User: A lone charged residue, an aspartate, sits in a largely hydrophobic site on Protein S100 from Amniota. How does this nanobody meet it?

Target: MTSPLEKALDAMVSTFHKYSGKEGDKFKLNKSELKELLTRELPSFLGKKTDEAALQKLMSNLDNNKDNEVDFQEYSVFLACIAMMCNDFFEGFPDKQPRKK

Starting nanobody: QVQLVESGGGLVQPGGRLRLSCAASGFDFSISTMQWYRQSPGTERELVAAIDVFFGMEDYGDSVKGRFTISRDNAKTTVYLEMNSLKPEDTATYYCSARINGVQYWGRGTQVTVSS

Co-folded model of the target and the binder:
Amino acid sequence: MTSPLEKALDAMVSTFHKYSGKEGDKFKLNKSELKELLTRELPSFLGKKTDEAALQKLMSNLDNNKDNEVDFQEYSVFLACIAMMCNDFFEGFPDKQPRKK
Amino acid sequence: QVQLVESGGGLVQPGGRLRLSCAASGFDFSISTMQWYRQSPGTERELVAAIDVFFGMEDYGDSVKGRFTISRDNAKTTVYLEMNSLKPEDTATYYCSARINGVQYWGRGTQVTVSS
């Protein structure tokens, strides 16, 4: 039986590859794949990131090595930043249940 | 020196709206996490909204989700809280906060009162 934390890590990894494997380099996310991942898997965190300019800014911030794609390391740092923001809500609400996605 | 100056609080009727502003200075705004907290007398301070300024990702407390919107203007180094459909239970002092390198900084707060 896989623990909840192990399931979460499996989901993180499998989600990246679900979208990166669709076109082009199967181990990196292009802009289109990133948009689909965000809208399908992280909709509650997007705010108003539906227009092309906002998505391009997010892409450029994720793409540290400037190859116009997002590798797994860049994706992992991004998720860690989101997790740190989520943790602030747990510290502000110490008896709050983990949020369901 | 880190400075956070809130404005835009006031008295509003139930169902009304307000927009709070937080002017930030003294740190690199572009890589900060900016937050709005609130506190009513006799209660613990409550995180209501957060934004990762670098990536622009947002999160909200359950009690305000769908009603409040956090945003930022990088050129003005300013964070906003758009509060819609205000309820009496939203009455509180609202504090702008910044987390920088694990250290939390606070503004002086602005009062929001929702009453008829």

Reply: All structures and outcomes here are predictions, with no measured affinities behind them. Numbering is sequential along each chain, not an antibody scheme. The aspartate, target Asp88, hydrogen-bonds to the nanobody's CDR1 Gln35 and forms a salt bridge with its CDR3 Arg99. CDR2 covers nonpolar helical surface nearby.

Substitutions are always in the nanobody, and their contact partners are in the target. Each mutant is compared with the template, the best design so far.

User: What about leucine in place of Met57 and valine in place of Asp59, in CDR2, with glutamate in place of Arg99?

Reply: This mutant is a far poorer predicted binder. No reliable pose emerges, so its new contacts are unknown. Met57 lies against target Phe45, Leu58, Phe78 and Ile82, and Asp59 pairs with the target's own Arg99. Both salt bridges become impossible, and Glu99 may repel Asp88.

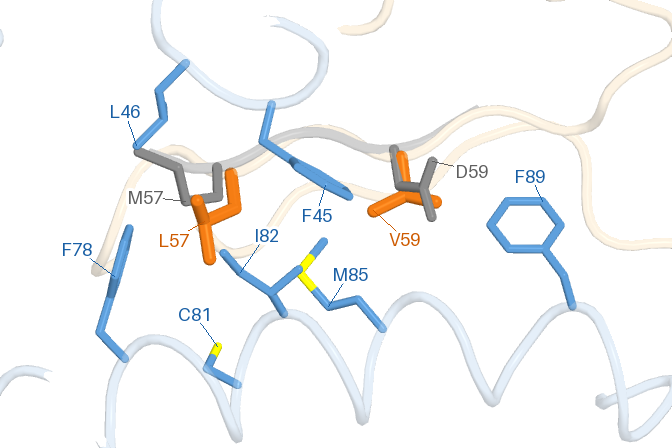
Leu57 and Val59 near target Phe45, Phe78 and Met85, with old side chains gray, new ones orange and target residues blue. These views use one predicted model apiece and draw its polar contacts as dashes; the discussion ignores those that don't recur across predictions.

User: And, within CDR2, glutamate in place of Asp52, asparagine in place of Gly56 and glutamate in place of Asp59?

Reply: They are predicted to impair binding, and the placement becomes uncertain. Asp52 only grazes target Cys81 and Met85, while Asp59 rests on Phe45, Met85 and Phe89. Longer acids may suit this oily surface poorly.

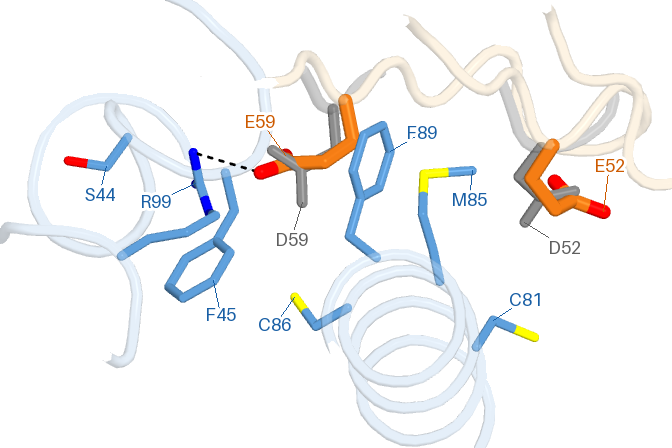
Glu52 and Glu59 with target Phe45, Cys81, Met85 and Arg99.

User: Lysine in place of CDR2 Ala50, tyrosine in place of Phe55 and leucine in place of Arg99?

Reply: The set is predicted to destabilize the complex greatly. Without a dependable model, I can only infer that lysine crowds target Met85 and Phe89, where alanine fits. Leucine also offers Asp88 no polar partner.

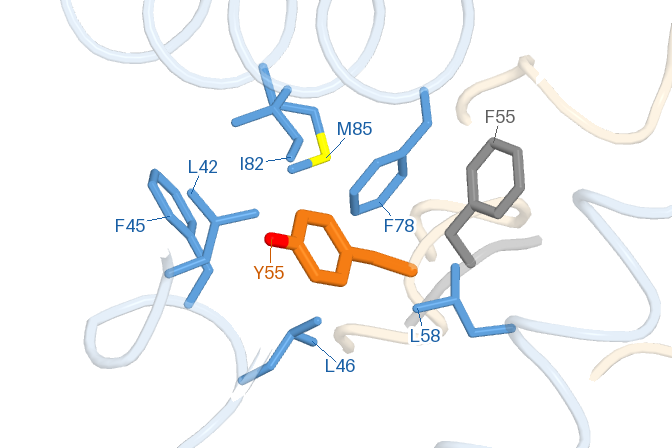
Tyr55 with target Phe45, Leu58 and Phe78.

User: In CDR2, tryptophan in place of Phe55 and of Glu58, again with leucine in place of Arg99?

Reply: The result is a much poorer predicted binder with no settled pose. Phe55 nestles among target Leu58, Asn61, Leu62, Phe78 and Cys81, where tryptophan may be too large. The salt bridge to Asp88 is again impossible.

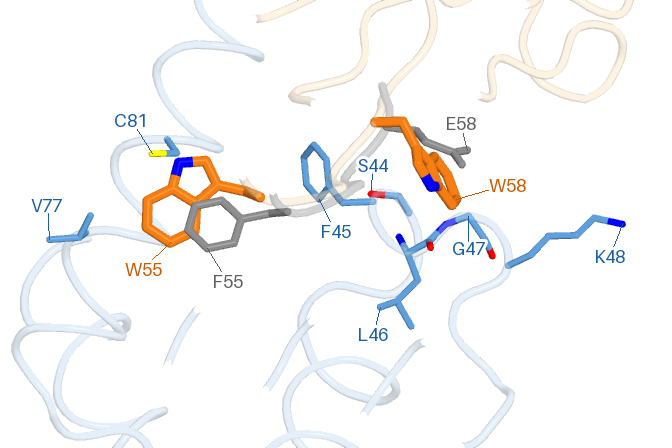
Trp55 and Trp58, overlaid on the template's pose, with target Phe45, Val77 and Cys81.

User: Isoleucine in place of Phe55, arginine in place of Glu58 and glutamine in place of Asp59?

Reply: These are predicted to impair binding severely, leaving the pose unresolved. Branched isoleucine may not fill the ring's space, and glutamine cannot form a salt bridge. Glu58 bonds to target Phe45 backbone to backbone, so its side chain's role is unclear.

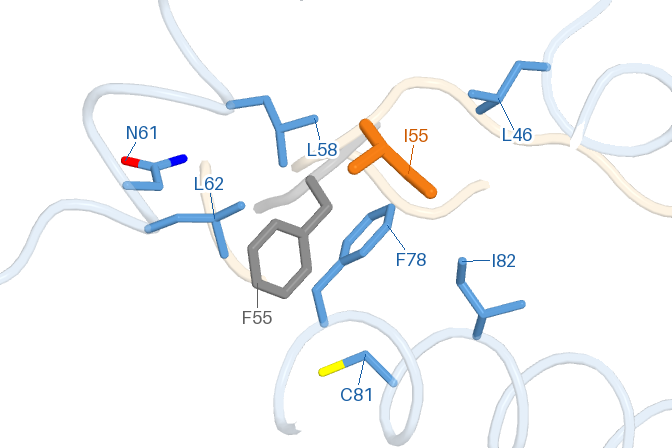
Ile55 with target Leu58, Leu62 and Phe78.

User: Leucine in place of CDR2 Phe54, arginine in place of Gly56 and isoleucine in place of Arg99?

Reply: Together they are predicted to destabilize the complex sharply, and no trustworthy pose results. In the template, Phe54 touches target Asn61 and Gly56 brushes Lys49. Arginine could repel that lysine, while isoleucine cannot pair with Asp88.

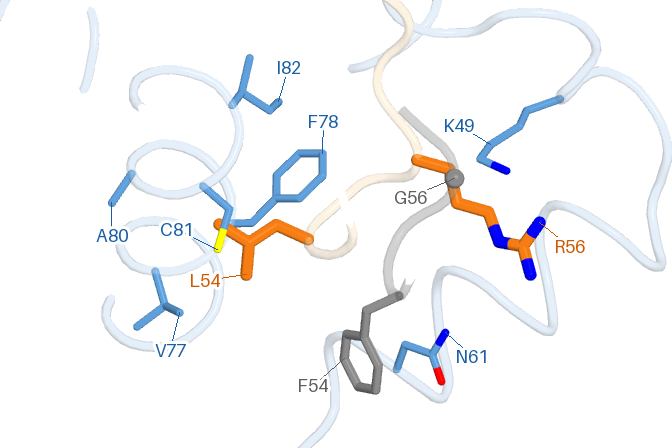
Leu54 and Arg56, overlaid on the template's pose, with target Lys49, Asn61 and Cys81.

User: Arginine in place of Gln35, leucine in place of Ala50 and glutamine in place of CDR2 Ile51?

Reply: This is a far poorer predicted binder, with no clear docking. Arginine might seem suited to target Asp88, but it and leucine add bulk where Gln35 and Ala50 already reach the target. Crowding is plausible.

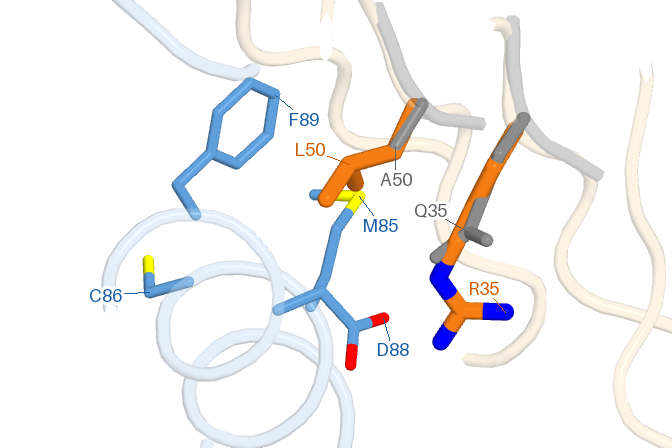
Arg35 and Leu50, overlaid on the template's pose, with target Met85, Asp88 and Phe89.

User: Aspartate in place of Phe55, phenylalanine in place of Gly56 and arginine in place of Asp59?

Reply: The combination is predicted to impair binding. Its pose is uncertain, but aspartate would bring charge into a hydrophobic pocket, and Arg59 could repel target Arg99.

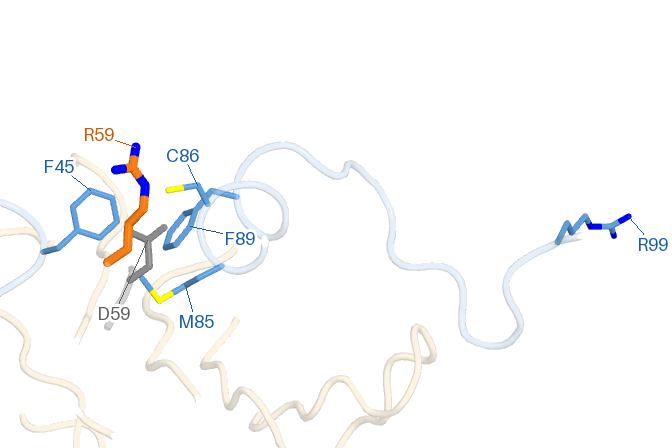
Arg59 with target Phe45, Phe89 and Arg99.

User: Leucine in place of Asp52, tyrosine in place of Phe55 and histidine in place of Arg99?

Reply: This mutant is predicted to improve binding and becomes the template. Leu52 packs against target Cys81, Ile82 and Met85, a nonpolar patch that aspartate hardly reached. Tyr55 keeps the pocket contacts except Asn61, and His99 hydrogen-bonds to Asp88 instead of forming a salt bridge. The added packing is a likely contributor, though no substitution is isolated.

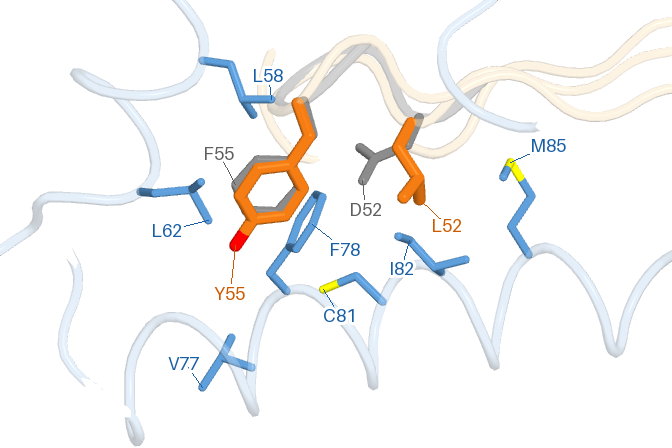
Leu52 and Tyr55 with target Phe78, Cys81, Ile82 and Met85.

User: Valine in place of Ile51, leucine in place of Phe54 and histidine in place of CDR3 Gln104?

Reply: It is a better predicted binder, so all three carry forward. Val51 still skims target Met85, Leu54 keeps the packing and backbone hydrogen bond with Asn61, and His104 rests on Pro94 as glutamine did. Framework Glu46 newly touches Phe93, but the contacts explain little.

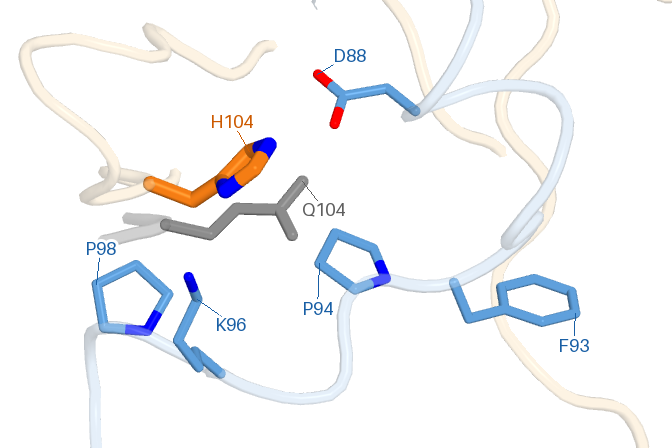
His104 with target Phe93 and Pro94.

User: Threonine in place of CDR1 Ile31, phenylalanine in place of Leu54 and asparagine in place of Asp59?

Reply: These are predicted to stabilize the complex, giving a new template. Position 31 has no lasting contact either way, restored Phe54 holds target Asn61, and Glu46 leaves Phe93. Asn59 keeps aspartate's contacts with Phe45, Met85 and Phe89. The previous template already lacks the salt bridge here, so a neutral amide may be easier to bury.

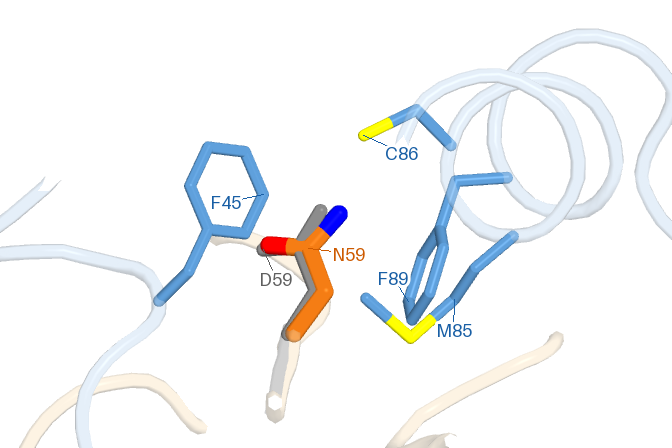
Asn59 with target Phe45, Met85 and Phe89.

User: Phenylalanine in place of Leu52, methionine in place of Phe54 and tyrosine in place of Glu58?

Reply: The mutant is predicted to impair binding greatly. Phe52 retains target Cys81 but loses Ile82 and Met85. Met54 preserves the Asn61 contacts, and Tyr58 adds Leu46 and Gly47. Despite other gains, Asn59 leaves Met85, and the nanobody's Tyr37 and His104 leave Pro94. Perhaps the bulkier rings unseat the interface.

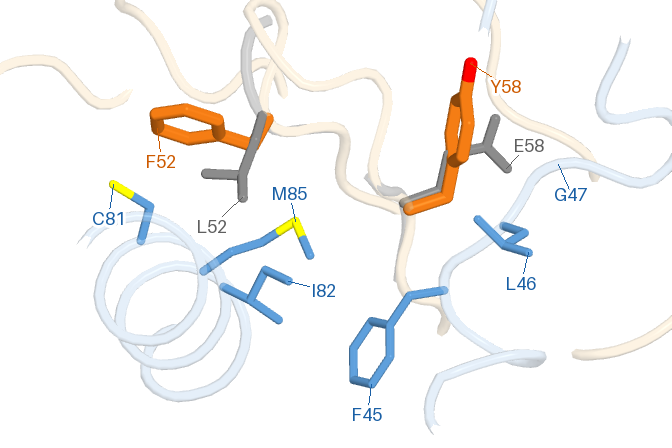
Phe52 and Tyr58 with target Leu46, Gly47, Cys81 and Ile82.

User: Glycine in place of Thr31, leucine in place of Met57 and aspartate in place of Asn59?

Reply: That makes a poorer predicted binder. Gly31 stays clear of the target, and Asp59 returns charge to the same nonpolar contacts. Leu57 loses target Leu46, which Met57 reaches in this template, perhaps through its greater length. Glu58 gains Gly47, but His104 and framework Trp106 lose Pro94.

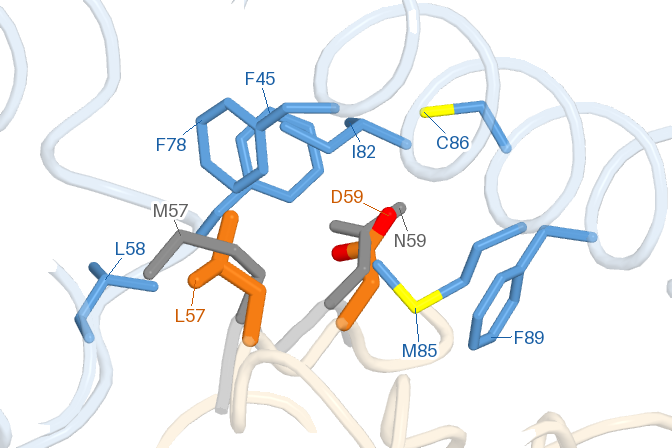
Leu57 and Asp59 with target Phe45, Phe78, Ile82 and Met85.

User: Isoleucine in place of Gly56, leucine in place of Met57 and tryptophan in place of CDR3 Gly102?

Reply: They are predicted to destabilize the complex badly, with no credible pose. Gly56 just brushes target Phe45, and Gly102 makes no stable contact. Replacing glycines may strain the loops, and methionine's reach is lost again.

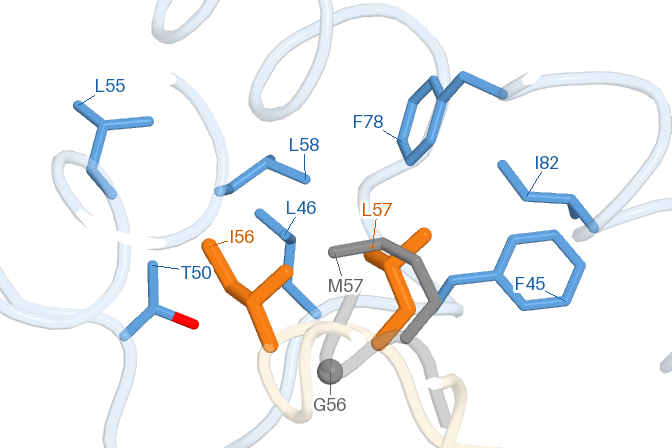
Ile56 and Leu57 with target Phe45, Leu46 and Phe78.

User: Valine in place of Ala50, threonine in place of Phe54 and glutamate in place of Tyr55?

Reply: This mutant is a much poorer predicted binder and cannot be placed reliably. Glutamate would put charge where the ring meets target Leu58, Leu62, Phe78 and Cys81. Valine may also crowd Met85 and Phe89.

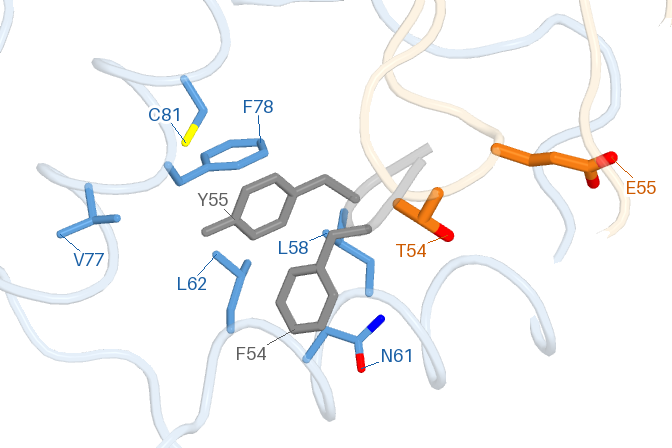
Thr54 and Glu55, overlaid on the template's pose, with target Asn61, Leu62 and Phe78.

User: Isoleucine in place of Leu52, asparagine in place of Tyr55 and tyrosine in place of Gly56?

Reply: The set is predicted to impair binding heavily. The pose shifts: Ile52 loses target Met85, Asn55 leaves the pocket, and Phe54 loses its hydrogen bond to Asn61. Tyr56 packs widely, including against Leu38, Leu46 and Leu58, and its backbone bonds to Gly47. Those gains apparently do not compensate.

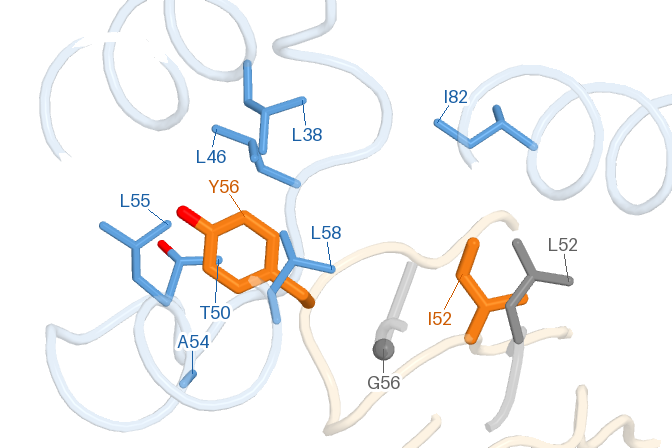
Ile52 and Tyr56 with target Leu38, Leu46, Leu58 and Ile82.

User: Arginine in place of Phe54, aspartate in place of Glu58 and tyrosine in place of Asn59?

Reply: These are predicted to destabilize the complex markedly. Arg54 keeps the backbone bond to target Asn61 but loses the packing. Asp58 loses the backbone bond to Phe45, and Met57 leaves Ile82. Tyr59 retains asparagine's partners, so the loosening around it may matter more.

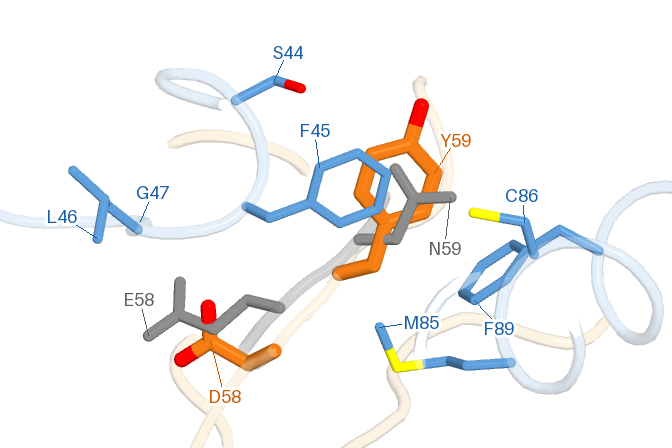
Asp58 and Tyr59 with target Phe45, Met85 and Phe89.

User: Which design is best overall, and what does this target want?

Reply: The best carries Thr31, Val51, Leu52, Tyr55, Asn59, His99 and His104. It is a far better predicted binder than the start, with a moderately confident interface.

Final nanobody: QVQLVESGGGLVQPGGRLRLSCAASGFDFSTSTMQWYRQSPGTERELVAAVLVFYGMENYGDSVKGRFTISRDNAKTTVYLEMNSLKPEDTATYYCSAHINGVHYWGRGTQVTVSS

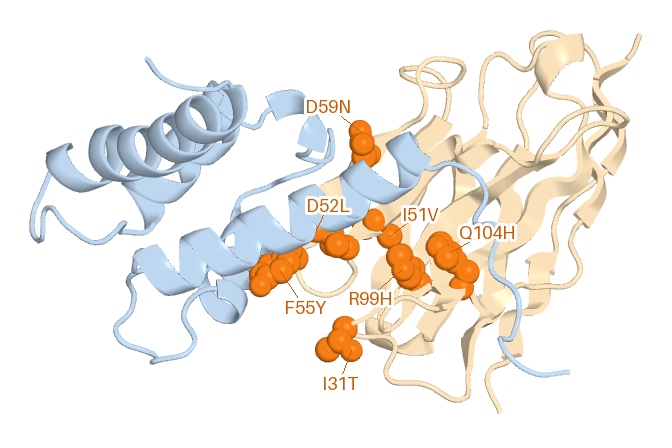
The final complex, with the target pale blue, the nanobody pale orange and side chains that differ from the start as orange spheres.

The predictions favor a mostly hydrophobic CDR2. That means leucine at 52 against target Cys81, Ile82 and Met85, tyrosine or phenylalanine at 55 by Leu58, Leu62 and Phe78, and methionine at 57 by Phe45 and Ile82. They also favor small Ala50 and Gly56, neutral Asn59, and the backbone bonds from Phe54 and Glu58. Target Asp88 is best met by polar partners, here Gln35 and His99, while the nanobody's Tyr37, His104 and Trp106 cover Pro94.

The predictions disfavor added bulk at 50 or 56, acids at 55, and aliphatic or acidic residues at 99. Since every mutant combines substitutions, these preferences remain inferences.